Q: What chemical problem does this site pose for a binder?

A: The target, a DUF3052 family protein from Parenemella sanctibonifatiensis, mixes acidic side chains, arginines and exposed backbone with a few nonpolar groups. A two-helix minibinder has to cover the nonpolar parts while satisfying the polar ones. Every structure and every effect on binding here comes from prediction, not measurement.

Q: The target sequence is: MTQPVADQMNIRRGDRLWIHATEGVRADIAEDIADGVELVDGAEGATVVCVALRAKADFDQLFANHSDKLPHFRAVWLAYPRGSRAGLDEETLGDLLETRGWKLGGHVAIDDLWSAVEALQA

The starting binder is: NNSERTANEEEREYQRLKRMFIFLIELYQQIQRQLEQAKASEKANTGEIKILKKILIILKKILDFLEAMKAALKKAMKKAQ

Computed backbone of the complex, before any changes:
């Protein structure tokens, strides 16, 4: 029996979860999510954020626009498309995070199309 | 038989959606790189930049639509089982 995606992301009762992603990713993260987790529509009051990135430019834009807010979340998850030959993957995201003084944390498969890595400030 | 046939058809459609998503994601990434290259050119190519931005908007909408189709198909597949 597969553990719910949100449980694998260590999202628990009391968390306020902002999923800034596609409808499919949002649905898969929210499936069987624990009671007491509140889904919120934006960064205000959120404790956990998950941001979908389709390309490197999305990562660059996220960090250019929001680097001062990201350290204040309890957890930051970066979702990326699976299976791309020349796109984002865990290794690439690790390298990108290191250039900004962050590092990889956990890894979760959201569904067949998306994975996520946790971003930790080093 | 109708339940089994429907489940097989839904699974095949799901695999097709997955292949389309992967193809379009790679195309989106390629067009994004072309846009970055066009922006970095010493000769500003505003026509090319405008076209590439429009293509990225369309691709993003198609990817969003595929994600919505995936969510709907996954829901239908759960109901059929």
């Amino acid at each position: 029996m597969t553990q719910p995606v949100a449980d694998q992301m260590n999202i628990r009762r009391g968390d306020r979860l902002w999923i800034h992603a596609t409808e499919g990713v949002r649905a898969d993260i929210a499936e069987d999510i624990a009671d007491g987790v509140e889904l919120v529509d934006g960064a205000e009051g959120a404790t956990v954020v998950c941001v979908a990135l389709r390309a490197k430019a999305d990562f660059d834009q996220l960090f250019a626009n929001h680097s001062d807010k990201l350290p204040h979340f309890r957890a930051v998850w970066l979702a990326y498309p699976r299976g791309s030959r020349a796109g984002l993957d865990e290794e690439t995201l690790g390298d990108l995070l290191e250039t900004r003084g962050w590092k990889l944390g956990g890894h979760v498969a959201i569904d067949d199309l998306w994975s996520a890595v946790e971003a930790l400030q080093a | 038989n109708n339940s089994e046939r429907t489940a097989n058809e839904e699974e095949r459609e799901y695999q097709r959606l997955k292949r389309m998503f992967i193809f379009l994601i790679e195309l989106y990434q390629q067009i994004q790189r072309q846009l970055e290259q066009a922006k970095a050119s010493e000769k500003a190519n505003t026509g090319e930049i405008k076209i590439l931005k429009k293509i990225l908007i369309i691709l993003k909408k198609i990817l969003d639509f595929l994600e919505a189709m995936k969510a709907a198909l996954k829901k239908a597949m759960k109901k059929a089982q």

The first mutant combines K18Y, I25Y and Q32S in helix 1 with E67N in helix 2. Lys18 lies against target Asp112 and Leu113, Ile25 against Arg54 and Pro81, and Gln32 against Ala55 and Ala57, while Glu67 hydrogen-bonds to Thr22 and Trp114. What happens?

A: Predicted binding is much weaker, and no reliable pose emerges. With these substitutions made together, none can be singled out.

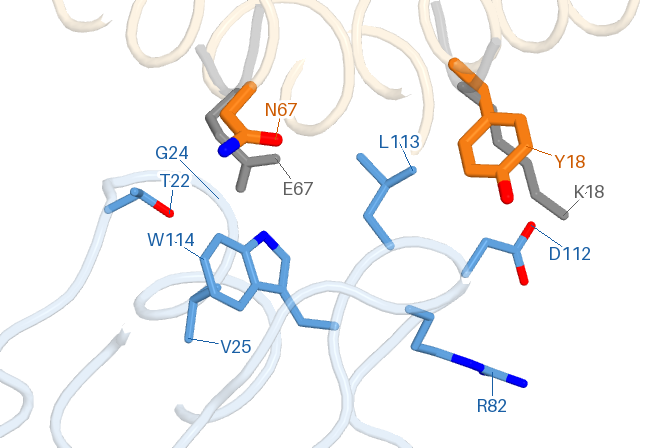
E67N and K18Y, overlaid on the earlier pose near target Thr22, Asp112 and Trp114, with old side chains gray, new ones orange and target residues blue. Only one of the repeated predictions is pictured each time, with dashes for its possible hydrogen bonds; the text follows the consensus of the predictions, so the two can differ.

Q: What about E26N with E67S? Besides Glu67, this replaces Glu26, which touches target Ser84 and binds the side chain and backbone of Arg85.

A: The pair is predicted to be very damaging. The binder has no dependable placement, perhaps because both helices give up a polar anchor at once.

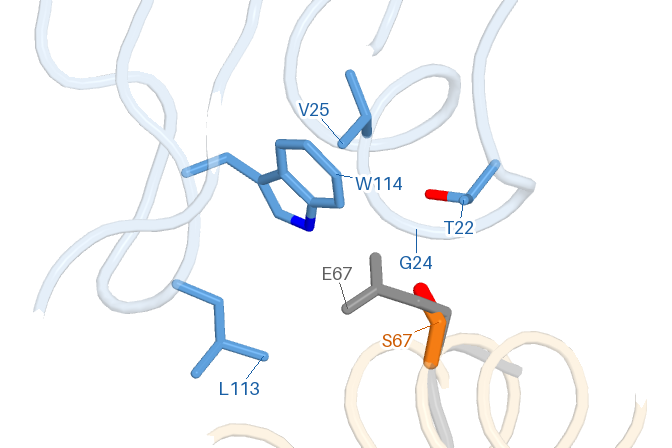
E67S, overlaid on the earlier pose near target Thr22 and Trp114.

Q: And E67R alone, reversing the charge beside target Thr22 and Trp114?

A: Predicted binding is far weaker, with the pose uncertain. Arginine's side chain cannot accept hydrogen bonds as glutamate's does, which may matter in this setting.

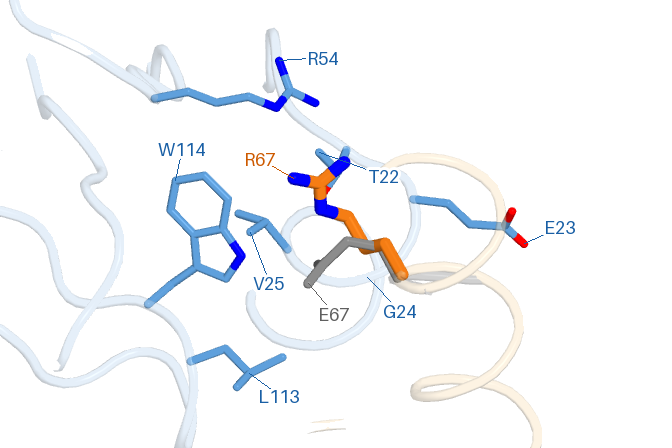
E67R, overlaid on the earlier pose near target Thr22, Arg54 and Trp114.

Q: How do R33N and A71L fare? Arg33 only grazes target Ala86, and Ala71 grazes Gly24.

A: They are predicted to be tolerated, without gain. Leu71 reaches target Glu23 and Ala27, while Asn33 finds no lasting partner. The starting design remains the running best.

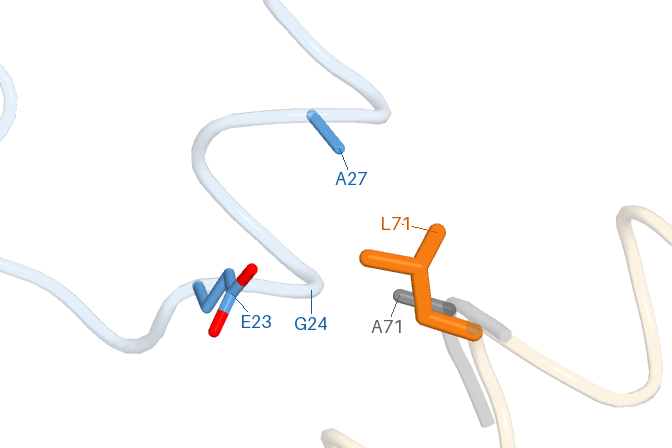
A71L beside target Glu23, Gly24 and Ala27.

Q: Suppose I25R and Q32Y replace the residues facing target Arg54 and Pro81, and Ala55 and Ala57?

A: Predicted binding is much weaker, and the pose is unresolved. Binder Arg25 might repel target Arg54, or the tyrosine might be too bulky.

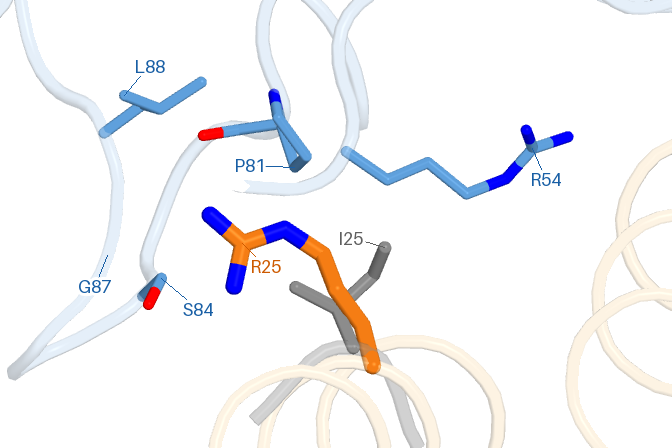
I25R, overlaid on the earlier pose near target Arg54 and Pro81.

Q: What if E67A simply trims away the group that bonds to target Thr22 and Trp114?

A: That is predicted to be severely damaging, leaving no convincing pose. Alanine is small and suits helices, so the likely cause is the loss of a polar contact that this design needs.

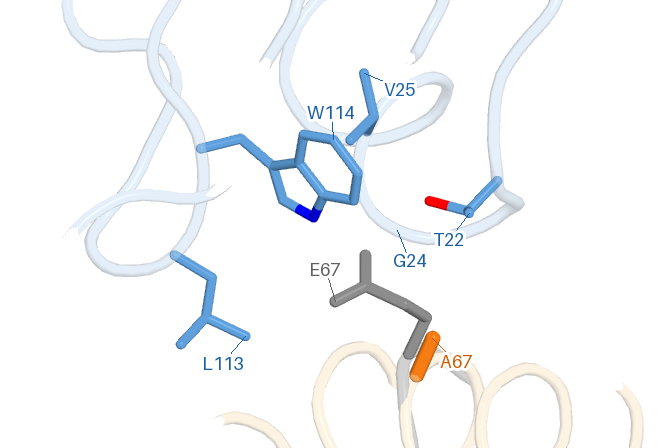
E67A, overlaid on the earlier pose near target Thr22 and Trp114.

Q: Next come F21Y, D64M, E67D and A68V. Phe21 rests on target Pro81, Leu113 and Trp114, Asp64 pairs with Arg54, Glu67 bonds to Thr22 and Trp114, and Ala68 brushes Glu23.

A: Predicted binding is weaker. Tyr21 loses Pro81, and Met64 has no salt bridge. Asp67 bonds to Thr22 and the Gly24 backbone but misses Trp114. Any of these losses could contribute.

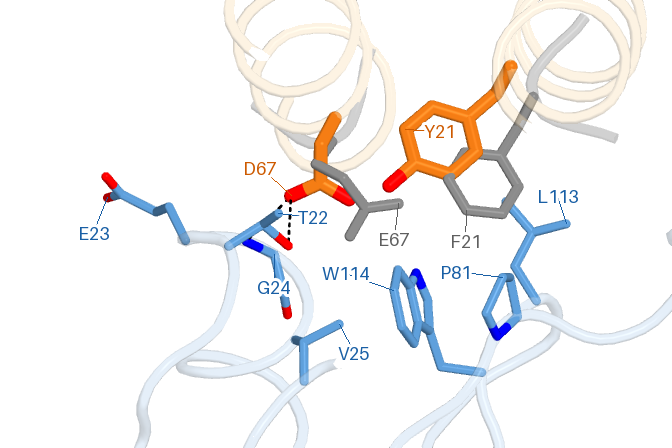
E67D and F21Y near target Thr22, Gly24, Pro81 and Trp114.

Q: And K18S, I22M, E26D and K78M? Lys18 meets target Asp112 and Leu113, Ile22 skims Arg82 and Gly83, and Glu26 and Lys78 form salt bridges with Arg85 and Glu31.

A: Predicted binding is about unchanged. Ser18 hydrogen-bonds to Asp112, Met22 covers Leu113, and Asp26 keeps its salt bridge. These may offset losses such as the bridge to Glu31.

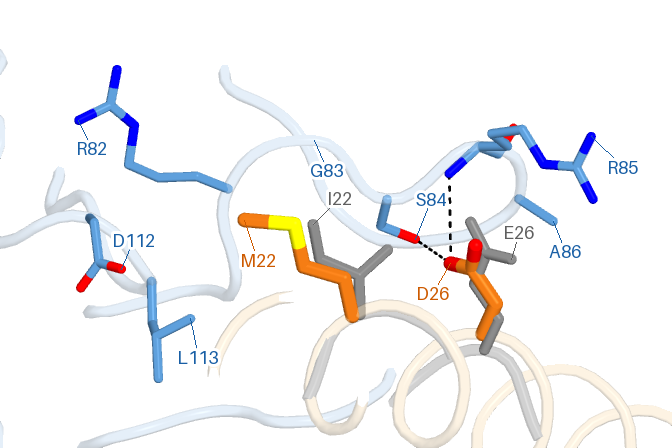
E26D and I22M near target Arg85 and Leu113.

Q: What does L63R do, where leucine only just reaches target Arg54?

A: It is predicted to be highly damaging, and no trustworthy pose remains. A positive charge beside Arg54 may be repelled, or losing leucine may loosen the binder's own core.

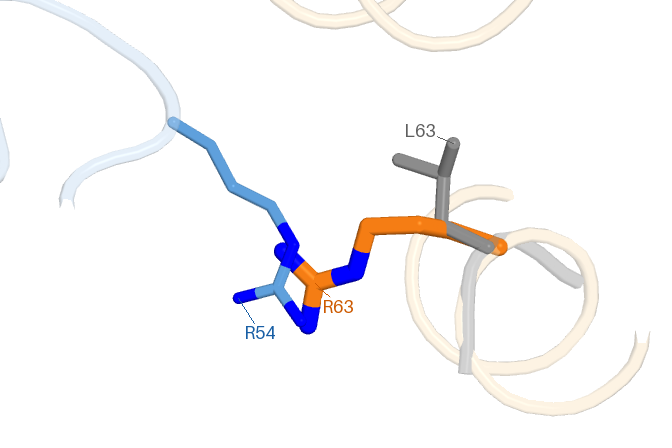
L63R, overlaid on the earlier pose near target Arg54.

Q: How about E26I and E67L, putting hydrocarbons where glutamates bond to target Arg85, Thr22 and Trp114?

A: Predicted binding is far weaker, again without a settled pose. Neither side chain can hydrogen-bond, and the earlier single substitutions suggest that position 67 could account for it.

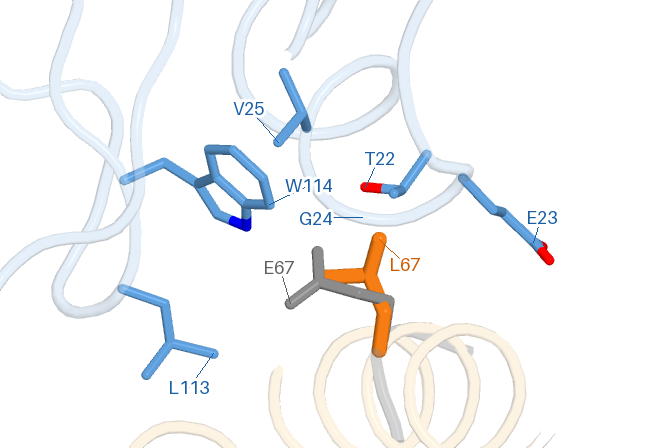
E67L, overlaid on the earlier pose near target Thr22 and Trp114.

Q: What about A68P, in helix 2 at the fringe of target Glu23?

A: The substitution is predicted to be damaging. Pro68 presses on Glu23, but binder Glu67, Phe21 and Tyr14 lose packing against Trp114, Pro81 and Asp112, respectively. Proline probably distorts the helix and shifts the fit.

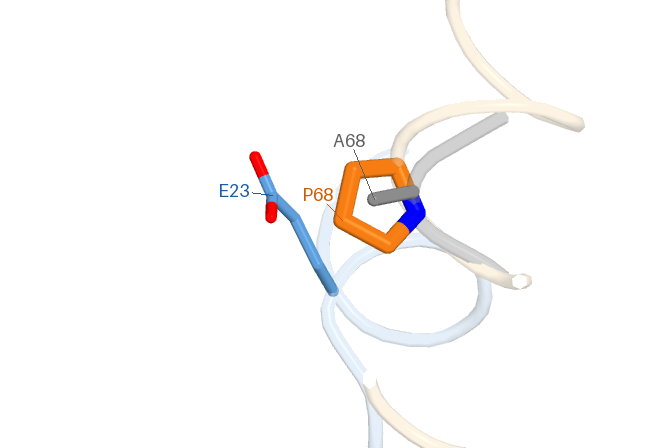
A68P beside target Glu23.

Q: And A71V alone, where alanine scarcely meets target Gly24?

A: Predicted binding is stronger. Val71 sits against target Glu23, plausibly filling space that alanine leaves open. Leucine also adds contact here without a gain, though alongside R33N, so size alone may not explain it. This mutant becomes the running best.

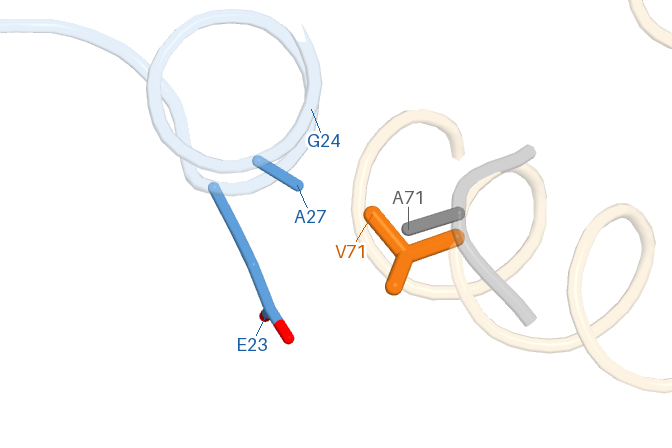
A71V beside target Glu23, Gly24 and Ala27.

Q: On that background, what do E26L and E36Q do? Glu26 touches target Ser84 and bonds to the Arg85 backbone, while Glu36 skims Ala57.

A: They are predicted to be tolerated, with no advantage, and are not kept. Leu26 makes only glancing contact with that loop, so the hydrogen bond appears dispensable.

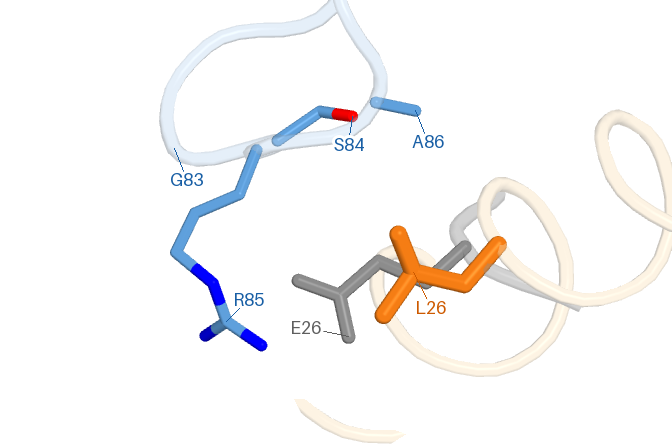
E26L beside target Ser84, Arg85 and Ala86.

Q: Does A68K change things, at the alanine brushing target Glu23?

A: Predicted binding stays about level. Lys68 leans on Glu23 without forming a salt bridge, so the opposite charges seem to add little.

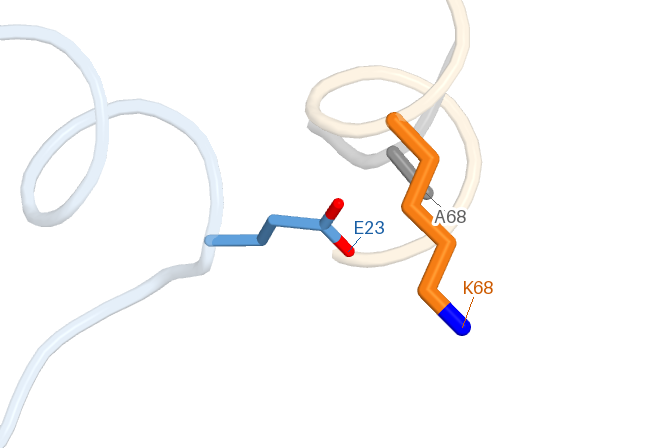
A68K beside target Glu23.

Q: What of E13Q with K60S? Glu13 has no regular target partner, and Lys60 lies against target Arg54.

A: The pair is predicted to be advantageous and becomes the running best. Ser60 hydrogen-bonds to Arg54, binder Leu63 settles against that arginine, and binder Lys74 pairs with target Asp111. Relief of charge repulsion is the likely reason, although a role for Gln13 cannot be excluded.

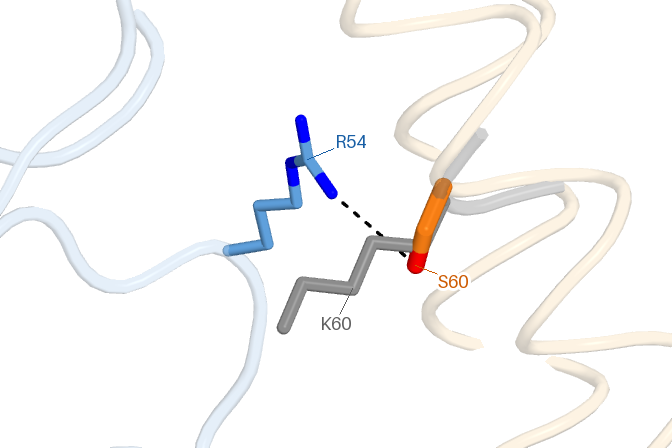
K60S beside target Arg54.

Q: Now S60A and E67Q? Ser60 bonds to target Arg54, and Glu67 bonds to Thr22 and Trp114 while touching Gly24.

A: Predicted binding is much weaker. Both positions lose their hydrogen bonds, and Gln67 merely rests on Gly24. Binder Val71 leaves Glu23 and Lys74 leaves Asp28, suggesting that helix 2 is less well seated.

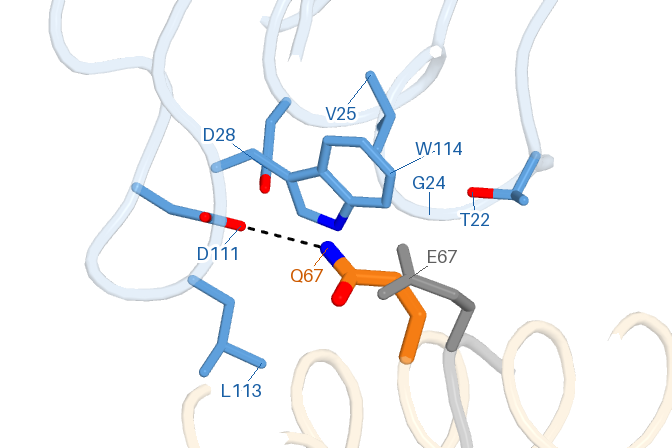
E67Q near target Thr22, Gly24 and Trp114.

Q: And A80L, near the end of helix 2 and clear of the target?

A: It is predicted to be neutral. Leucine makes no lasting contact either, so the running best stands.

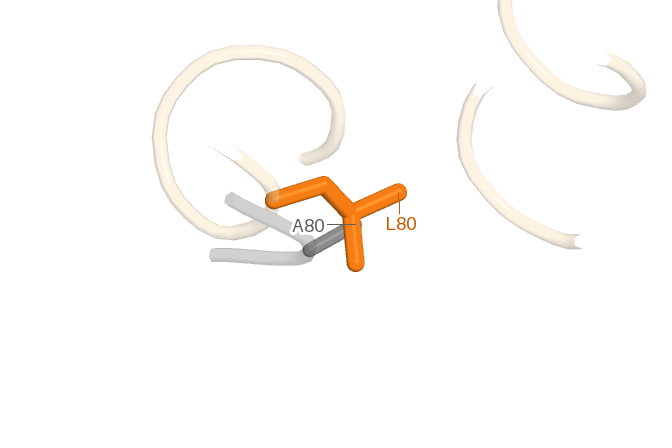
A80L, with no target residue close enough to draw.

Q: What about I25T, Q32S, I51R and E67S together? Ile25 touches target Arg54 and Pro81, Gln32 lies by Ala55 and Ala57, Ile51 has no steady partner, and Glu67 bonds to Thr22 and Trp114.

A: Predicted binding is stronger, making this the running best. Thr25 keeps Pro81, Ser32 barely reaches the alanines, and Arg51 stays off the target. Ser67 nestles against target Gly24, Val25 and Asp28. Binder Asp64 now bonds to Thr22 and the Gly24 backbone, while both it and Ser60 give up their bonds to Arg54. Asp64 seems to inherit the anchoring job of Glu67, which may be why serine works here but not in the earlier mutant with E26N. No single substitution can take the credit.

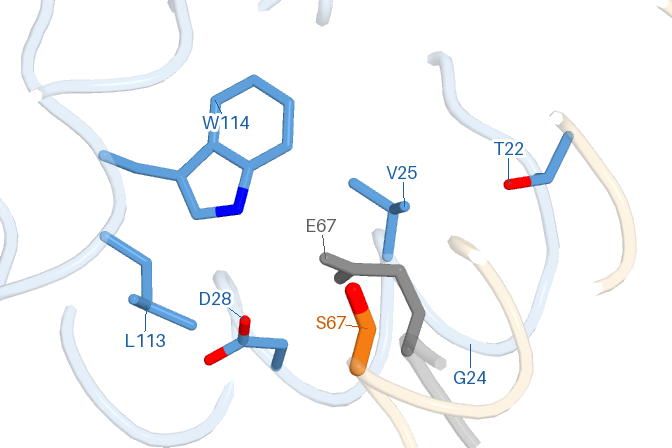
E67S beside target Gly24, Val25 and Asp28.

Q: And N1S, at the binder's tip, where asparagine has no steady target contact?

A: Predicted binding is essentially the same. Serine also stays off the interface and is not carried forward.

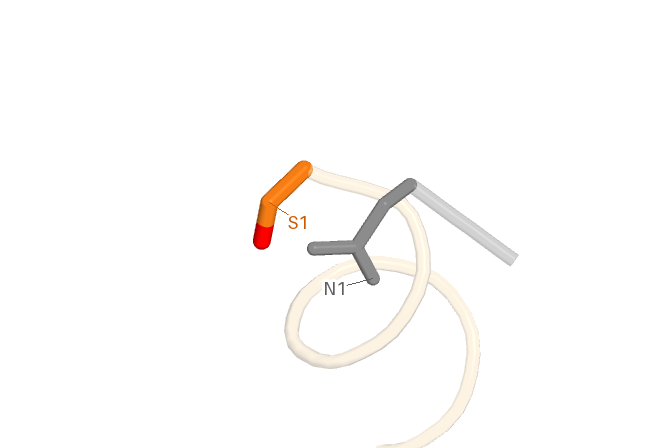
N1S, with no target residue near enough to show.

Q: Which design comes out best overall?

A: The one carrying E13Q, I25T, Q32S, I51R, K60S, E67S and A71V. Its predicted binding is far stronger than the starting design's, and its modelled interface is confident.

Its sequence is: NNSERTANEEERQYQRLKRMFIFLTELYQQISRQLEQAKASEKANTGEIKRLKKILIILSKILDFLSAMKVALKKAMKKAQ

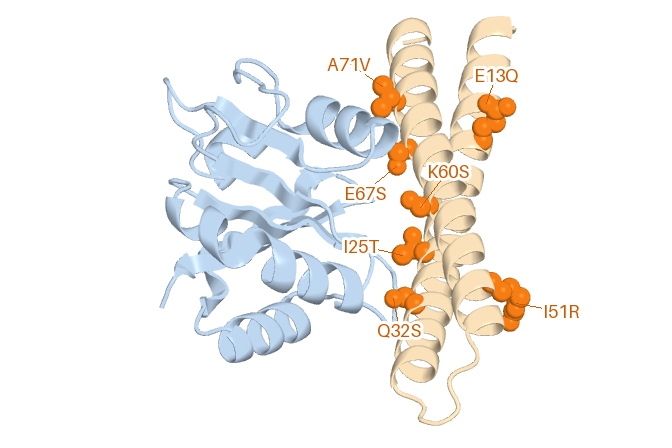
The whole final complex, with the target pale blue, the binder pale orange and side chains that differ from the start as orange spheres.

Q: So what does this target want from a binder?

A: Above all, the predictions favor a helix 2 carboxylate bonded to target Thr22: either Glu67, or Asp64 with serine at 67 in the best design's setting. They also favor valine at 71, against the target helix bearing Ala27 and Asp28, and a small polar residue at 60 with leucine at 63, beside Arg54. Binder Lys70 and Lys78 pair with the target's acidic residues, though Lys78 appears replaceable.

On helix 1, the favored design has aromatic Phe21 over target Pro81, Leu113 and Trp114, and compact Thr25 on Pro81. Binder Tyr28 covers Arg54 and Ala55, and Gln29 hydrogen-bonds to Ser84 and the Arg54 backbone, although neither is varied in these mutants. Position 26 is permissive.

The predictions argue against positive charge near target Arg54, proline within helix 2, and removing Glu67 when no other residue takes over its anchoring role.